A phenylalanine sits on a strand of the target, a DUF1877 family protein from Pseudonocardiaceae, and a helical minibinder of 77 residues lies against it. Around it are acidic side chains and backbone groups available for hydrogen bonding. All structures and outcomes here are computational predictions, and none has been measured.

Target sequence: MSYVMQFWSVPVQQLTDRLRADGLGDIGRPDDDAARAVVAAVEEEATFLDSVQHGSSGGSWFRNELLTDAFGEDLADHLVDRDLAGIVWDEYPSIGWATNEELRAALDGLSDPTDELDEEDAEIVETILAAIRTVLDCGTDLVTVYT

Starting binder: RRSRERLIFQFTMFLQQVALRILRSGGENTEEIIEREYRQFQAIFKDALDDEDYERARALFFRVVELALEIVRARQQ

The predicted pose of the binder on its target:
């Protein structure tokens, strides 16, 4: 059993507008059908960039250590889950996101984010960095689907 | 460094999304869609592929665009 975080490129307002047009705005915690509809909207509106994977026992470590140490607590939390269009995430799948400006600010504050990581962990961080840099180059925002 | 299998998957998914977006547009704003998708193509693949593979990928991108536009035009008839 493992968890996958997928990275997608899209203006977050474009996704928000799509979700509200679909009648998914302000529904709070989604049921299974609504969660599938949100994921489908991401897949239709956004461009897939890449994904990373970790074992089921690593969820707390992934958020609170790997992502936090590499990118800071604020971005780490936003990548795991973040309210979107009045939709709230507390189980899988969860949607995270960060604006182009938030990503730029986070990267400007970084100093050697793979420092002291073993090869496997460094590869995960490098994959996420590459996705972030692609979003910055595109002038879009980053959306994650974490399952 | 991305493996060849991962790059093929990413490129295949990208082309599929481009085609679907053009088809869903019904012919409206296709120039804007194509420009946006091409910019993302460059951002994702320019540094991931060597020059030869990049030019092949670029050619395939435009072939997919042409096919999608042909389908849109056929549906308008």
């Amino acid at each position: 059993m493992s968890y996958v975080m997928q990275f997608w490129s899209v203006p977050v307002q474009q996704l928000t507008d799509r979700l509200r047009a679909d009648g998914l705005g302000d529904i709070g915690r989604p049921d299974d059908d609504a969660a599938r509809a949100v994921v489908a909207a991401v897949e239709e509106e956004a461009t897939f960039l890449d994904s990373v994977q970790h074992g089921s026992s690593g969820g707390s470590w992934f958020r609170n250590e790997l992502l936090t140490d590499a990118f800071g607590e604020d971005l780490a939390d936003h990548l795991v889950d973040r309210d979107l269009a009045g939709i709230v995430w507390d189980e899988y799948p969860s949607i995270g996101w960060a604006t182009n400006e938030e990503l730029r600010a986070a990267l400007d504050g970084l100093s050697d984010p793979t420092d002291e990581l073993d090869e496997e962990d460094a590869e995960i961080v490098e994959t996420i960095l590459a996705a972030i840099r692609t979003v910055l180059d595109c002038g879009t925002d980053l959306v994650t689907v974490y399952t | 460094r991305r493996s060849r299998e991962r790059l093929i998957f990413q490129f295949t998914m990208f082309l599929q999304q481009v085609a679907l977006r053009i088809l869903r547009s019904g012919g409206e704003n296709t120039e804007e869609i194509i420009e946006r998708e091409y910019r993302q193509f460059q951002a994702i693949f320019k540094d991931a592929l060597d020059d030869e593979d990049y030019e092949r990928a670029r050619a395939l991108f435009f072939r997919v665009v042409e096919l999608a536009l042909e389908i849109v035009r056929a549906r308008q008839q």

At the outset, the binder's first helix rests F9 and M13 on that phenylalanine, target F48. Binder R6 and Q10 engage target D50, while binder Q17 and R21 hydrogen-bond to backbone between target E43 and F48. The second helix adds binder Q40 and I44. Each step mutates the best design so far, the incumbent, and is judged against it.

Per the model, Q40Y probably boosts affinity for the target. The glutamine hydrogen-bonded to target S9 and T47 and touched C138. Tyrosine keeps the bond to S9 and lays its ring against target S9, T47, L49 and C138, which plausibly suits a patch that is part polar, part greasy. Binder F9 and F14 lose contacts, but Y40 is carried forward.

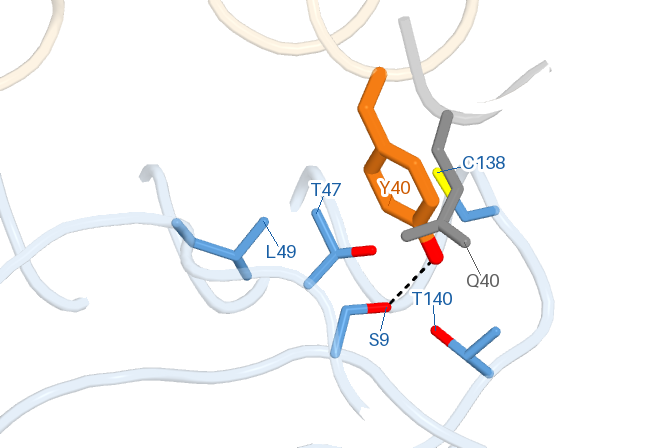
Q40Y near target S9, T47, L49 and C138, with the old side chain gray, the new one orange and target residues blue. Throughout, dashed lines are the polar contacts of just the one model drawn; the text follows the consensus of the predictions, so the two can differ.

Once R2L+A43V is introduced, the predicted interaction strengthens greatly. Near the binder's N-terminus, leucine gives up the arginine's salt bridge to target D50 and brushes target E123, E126 and T127. On the second helix, valine settles against target T134 and C138, which alanine only grazed. Binder R6 also gains a hydrogen bond to target T127, and binder R24 a salt bridge to target E43. Neither mutation can be credited alone, and both stay.

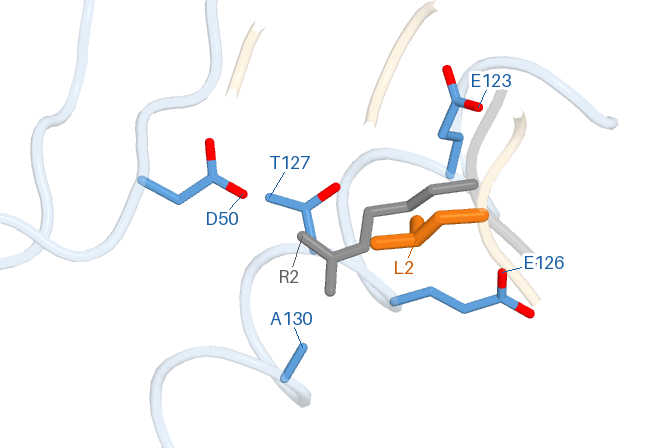
R2L with target D50, E123, E126 and T127.

Upon M13Q, the complex is predicted to form more readily. Both side chains lie on target F48, and the only new contact is between binder R6 and target T127, so the contacts hardly explain the gain. Q13 joins the incumbent.

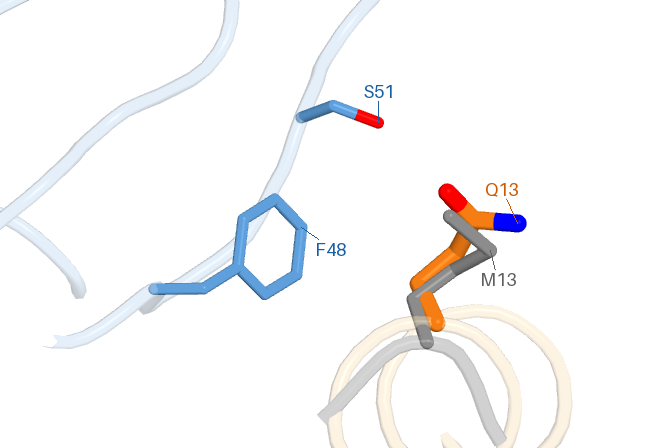
M13Q beside target F48 and S51.

The model suggests that R24I sharply lowers affinity. The arginine, late in the first helix, lay against target E43 and paired with its charge, whereas isoleucine merely touches target E44. Binder R36 also loses a hydrogen bond to target T47. A hydrocarbon is presumably a poor partner for this acidic corner, and R24 remains.

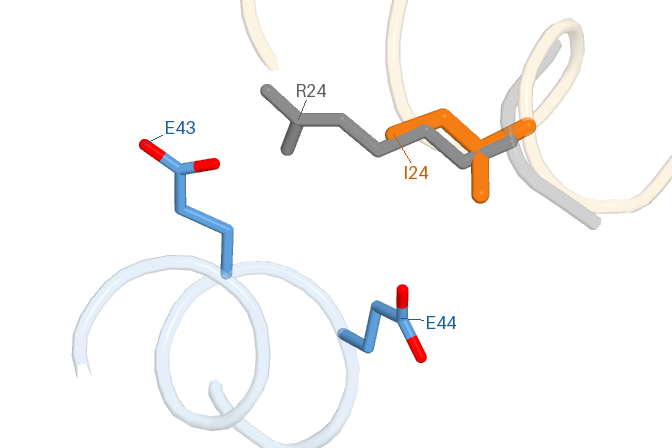
R24I facing target E43 and E44.

With Y40F, the computed interaction weakens greatly. Removing just the hydroxyl costs the hydrogen bond to target S9, and the ring leaves target T47, L49 and T134 to touch only C138 and T140. The hydroxyl seems to hold the ring in place, so tyrosine stays.

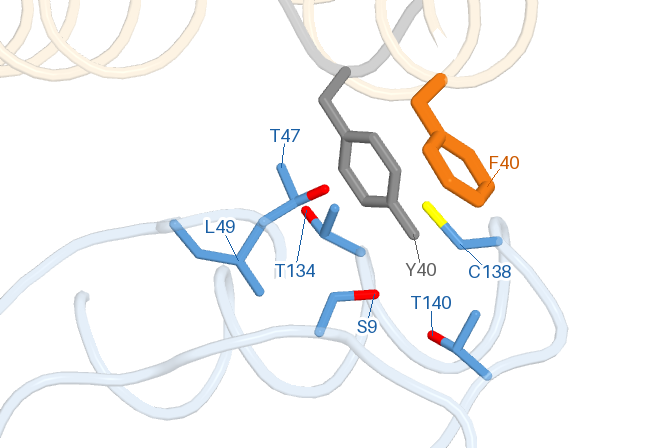
Y40F among target S9, T47, L49, T134, C138 and T140.

Upon Q10M, the modelled complex forms far less readily. The glutamine hydrogen-bonded to target D50 and the backbone of target L49. Methionine has no amide to do that and only skims them, while binder R6 loses its hold on target E123 and T127. This stretch of strand apparently needs a polar partner, and Q10 is kept.

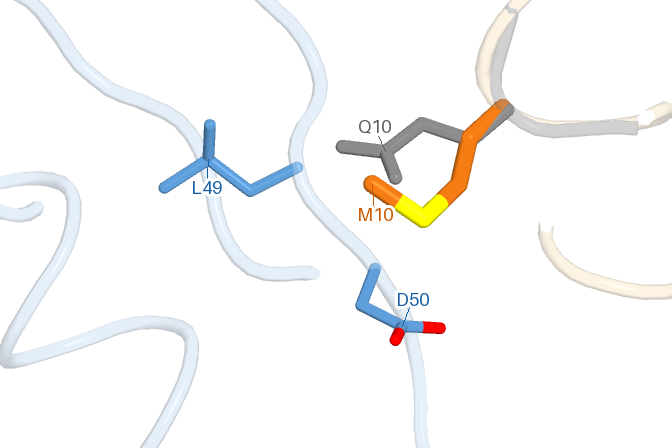
Q10M at target L49 and D50, with the old binder superposed on the new pose.

Per the model, Q17H probably raises affinity. Histidine meets target W8 and F48, just as glutamine does in the incumbent. A flat ring may fit these aromatics better, though the unchanged contacts cannot establish that. H17 is carried forward.

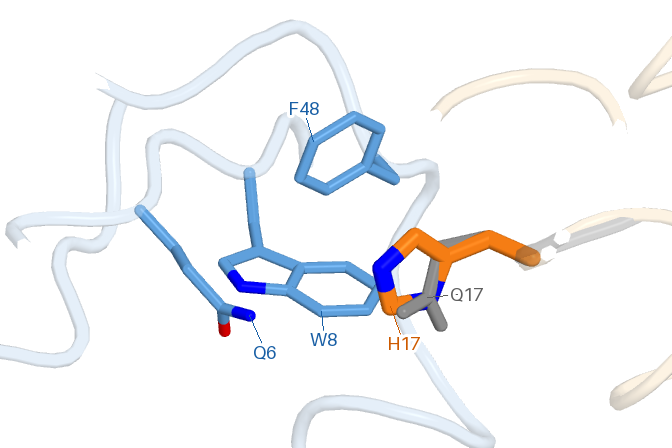
Q17H next to target Q6, W8 and F48.

Once R21E+I44P is introduced, the predicted interaction weakens drastically, and the binder can no longer be placed reliably. The arginine had hydrogen-bonded to the backbone of target E44, and the isoleucine had rested on target L49. Glutamate brings negative charge to an acidic surface, and proline tends to break a helix. Either could be responsible, and both are dropped.

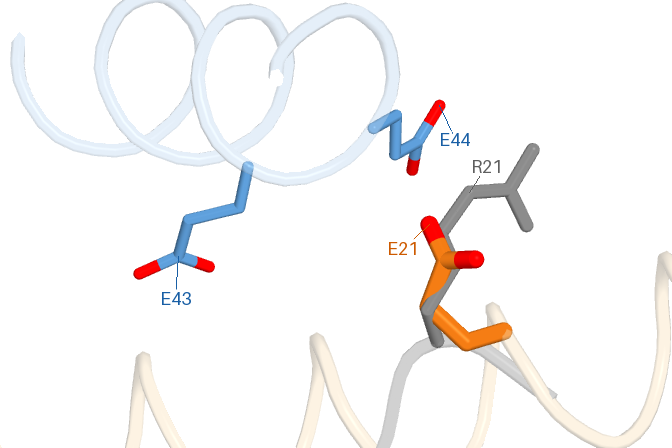
R21E by target E43 and E44.

Upon R21K+I44M, at the same positions, the complex is expected to form more readily. Lysine keeps the positive charge and moves the hydrogen bonding from the backbone of target E44 to that of E43 and A46. Methionine retains target L49 and also reaches T134. Binder F14 picks up target F48 and binder E37 bonds to target T47, although binder Q10 loses its bond to target D50. The pair enters the incumbent, with the credit unassigned.

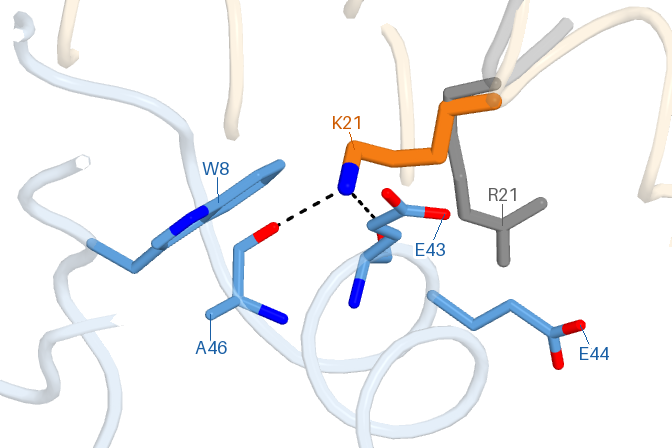
R21K with target W8, E43, E44 and A46.

According to the model, R39H probably leaves affinity much as it was. Arginine and histidine alike only graze target C138 from the second helix, which suggests a peripheral position. The incumbent keeps R39.

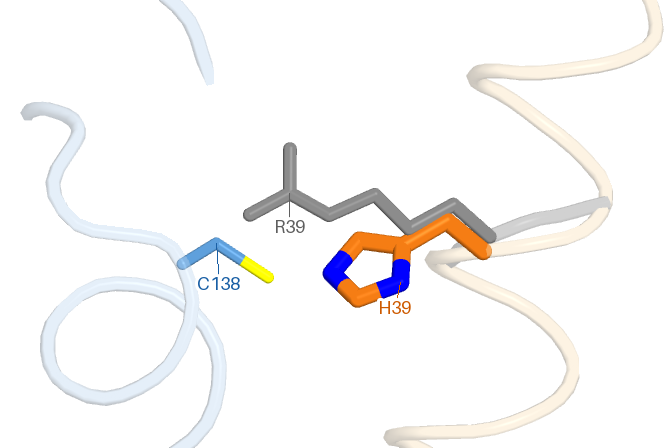
R39H beside target C138.

With R39K+V43N, the predicted interaction weakens severely, leaving no trustworthy binding pose. The arginine's contact was marginal, whereas the valine sat on target T134 and C138. Since position 39 tolerates histidine, I suspect the polar asparagine in a spot that suited valine, but it is not tested alone. Neither mutation is kept.

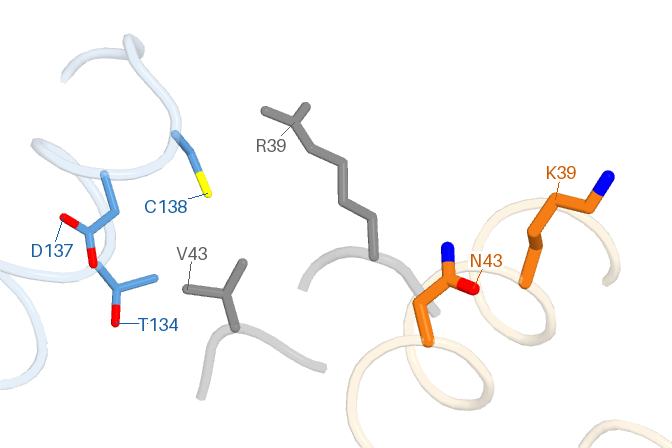
R39K+V43N near target T134, D137 and C138, with the variant superposed on the earlier pose.

Upon K21L, the complex is predicted to form far less readily, and its arrangement becomes uncertain. Leucine cannot replace the lysine's hydrogen bonds to the backbone of target E43 and A46. Together with the arginine and glutamate variants, this points to a need for a positively charged donor. K21 stays.

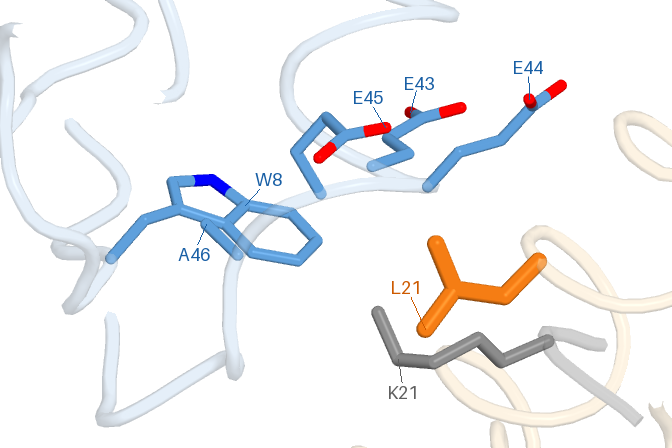
K21L near target E43, E44 and A46, with the variant superposed on the earlier pose.

Per the model, Q13L probably makes little difference to affinity. In the present incumbent, the glutamine both touches target F48 and hydrogen-bonds to target S51. Leucine keeps only the F48 contact, so the bond looks dispensable, or else leucine's packing compensates. Q13 is retained.

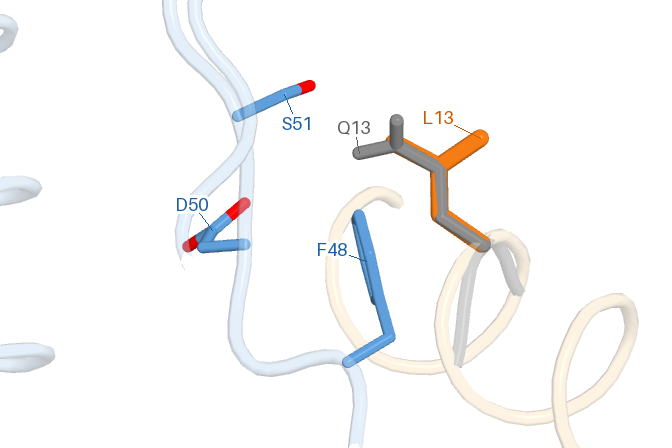
Q13L with target F48, D50 and S51.

Once R1K+R56E is introduced, the computed interaction persists essentially unaltered. At the binder's N-terminus, lysine leans on target E126, which arginine only brushed. Position 56, on the third helix, makes no lasting contact with either charge. The incumbent is unchanged.

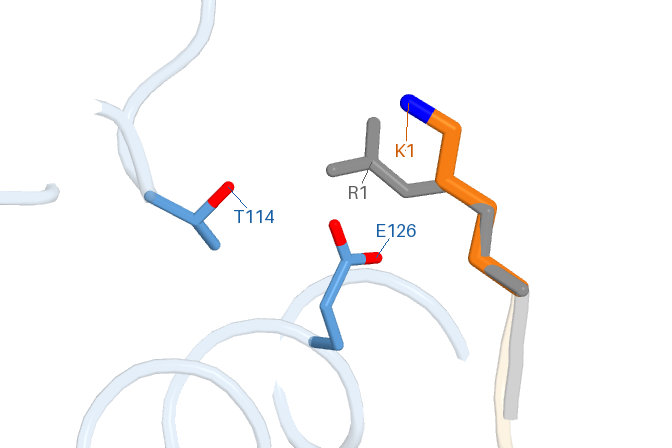
R1K near target T114 and E126.

Upon Q13F, the modelled complex forms far less readily, with no dependable placement of the binder. Losing the bond to target S51 is an unlikely explanation, because leucine loses it too. More probably, the rigid ring is too bulky for the space by target F48, which accommodates methionine, glutamine and leucine. Glutamine stays.

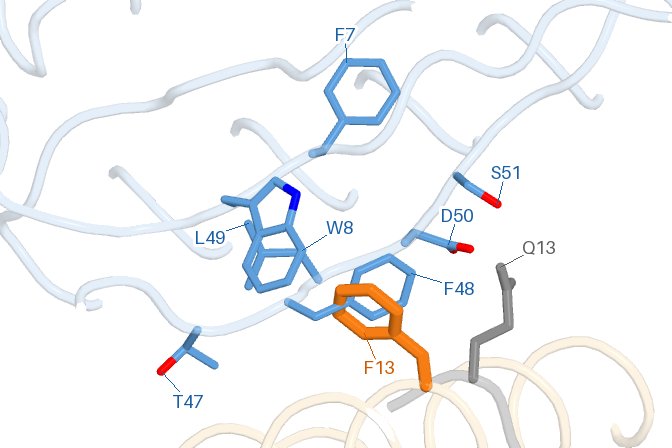
Q13F by target F48, D50 and S51, with the variant superposed on the earlier pose.

The model indicates that F14M+R39L greatly lowers affinity, and it finds no convincing pose. Binder F14 had lain against target F48, while binder R39 scarcely reached target C138. Loss of the aromatic ring is the likelier cause, though leucine at 39 cannot be cleared. Both are discarded.

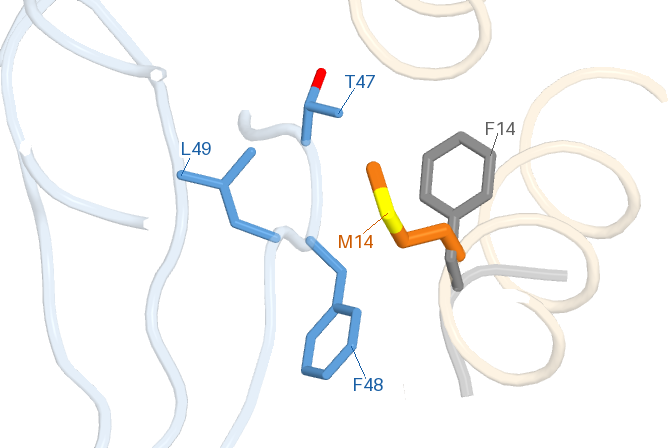
F14M beside target T47, F48 and L49.

With R6H, the predicted interaction holds about steady. The arginine formed a salt bridge with target D50, hydrogen-bonded to target T127 and the S51 backbone, and touched target E123. Histidine instead hydrogen-bonds to D50 and rests against it and T127, while binder Q10 regains its own bond to D50. These contacts may make up for the salt bridge, but with no gain, R6 remains.

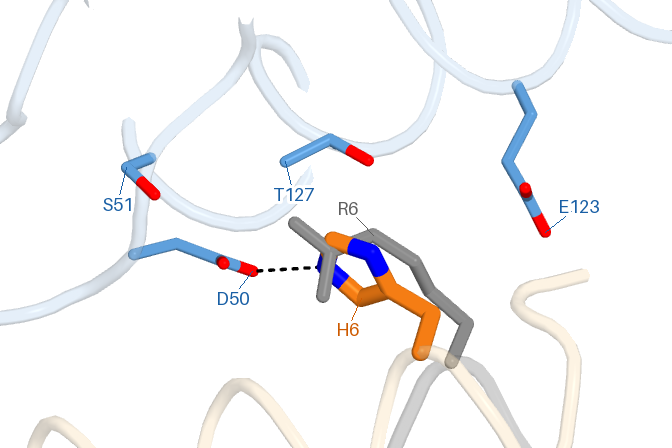
R6H among target D50, S51, E123 and T127.

The best design overall carries R2L+M13Q+Q17H+R21K+Q40Y+A43V+I44M. It is predicted to bind far better than the starting binder, and its interface is modelled with confidence.

Final binder: RLSRERLIFQFTQFLQHVALKILRSGGENTEEIIEREYRYFQVMFKDALDDEDYERARALFFRVVELALEIVRARQQ

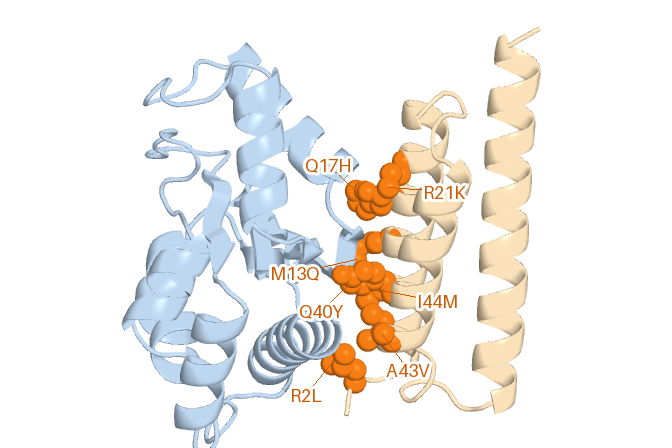
The whole final complex, with the target pale blue, the binder pale orange and side chains that differ from the start as orange spheres.

For this target, the predictions favor a first helix whose chemistry changes along its length. Binder positions 6 and 10 face target D50 and the neighboring backbone and suit hydrogen-bonding side chains: arginine or histidine at 6, glutamine at 10. Around target F48 and W8, the preference is for glutamine or leucine at binder 13, histidine at 17 and probably phenylalanine at 14. The acidic corner at target E43 and E44 calls for positive charge, supplied by binder K21 and R24.

On the second helix, the predictions favor tyrosine at 40, with its hydroxyl bonded to target S9. Nonpolar V43 and M44 flank it over target L49, T134 and C138, although these, like binder L2, are supported only by paired mutations. Binder positions 1, 39 and 56 appear to offer little. The clearest things to avoid are nonpolar replacements at binder 10, 21 and 24 and phenylalanine at 13 or 40. On weaker evidence, the predictions also discourage an acid at 21, a polar residue at 43 and proline at 44.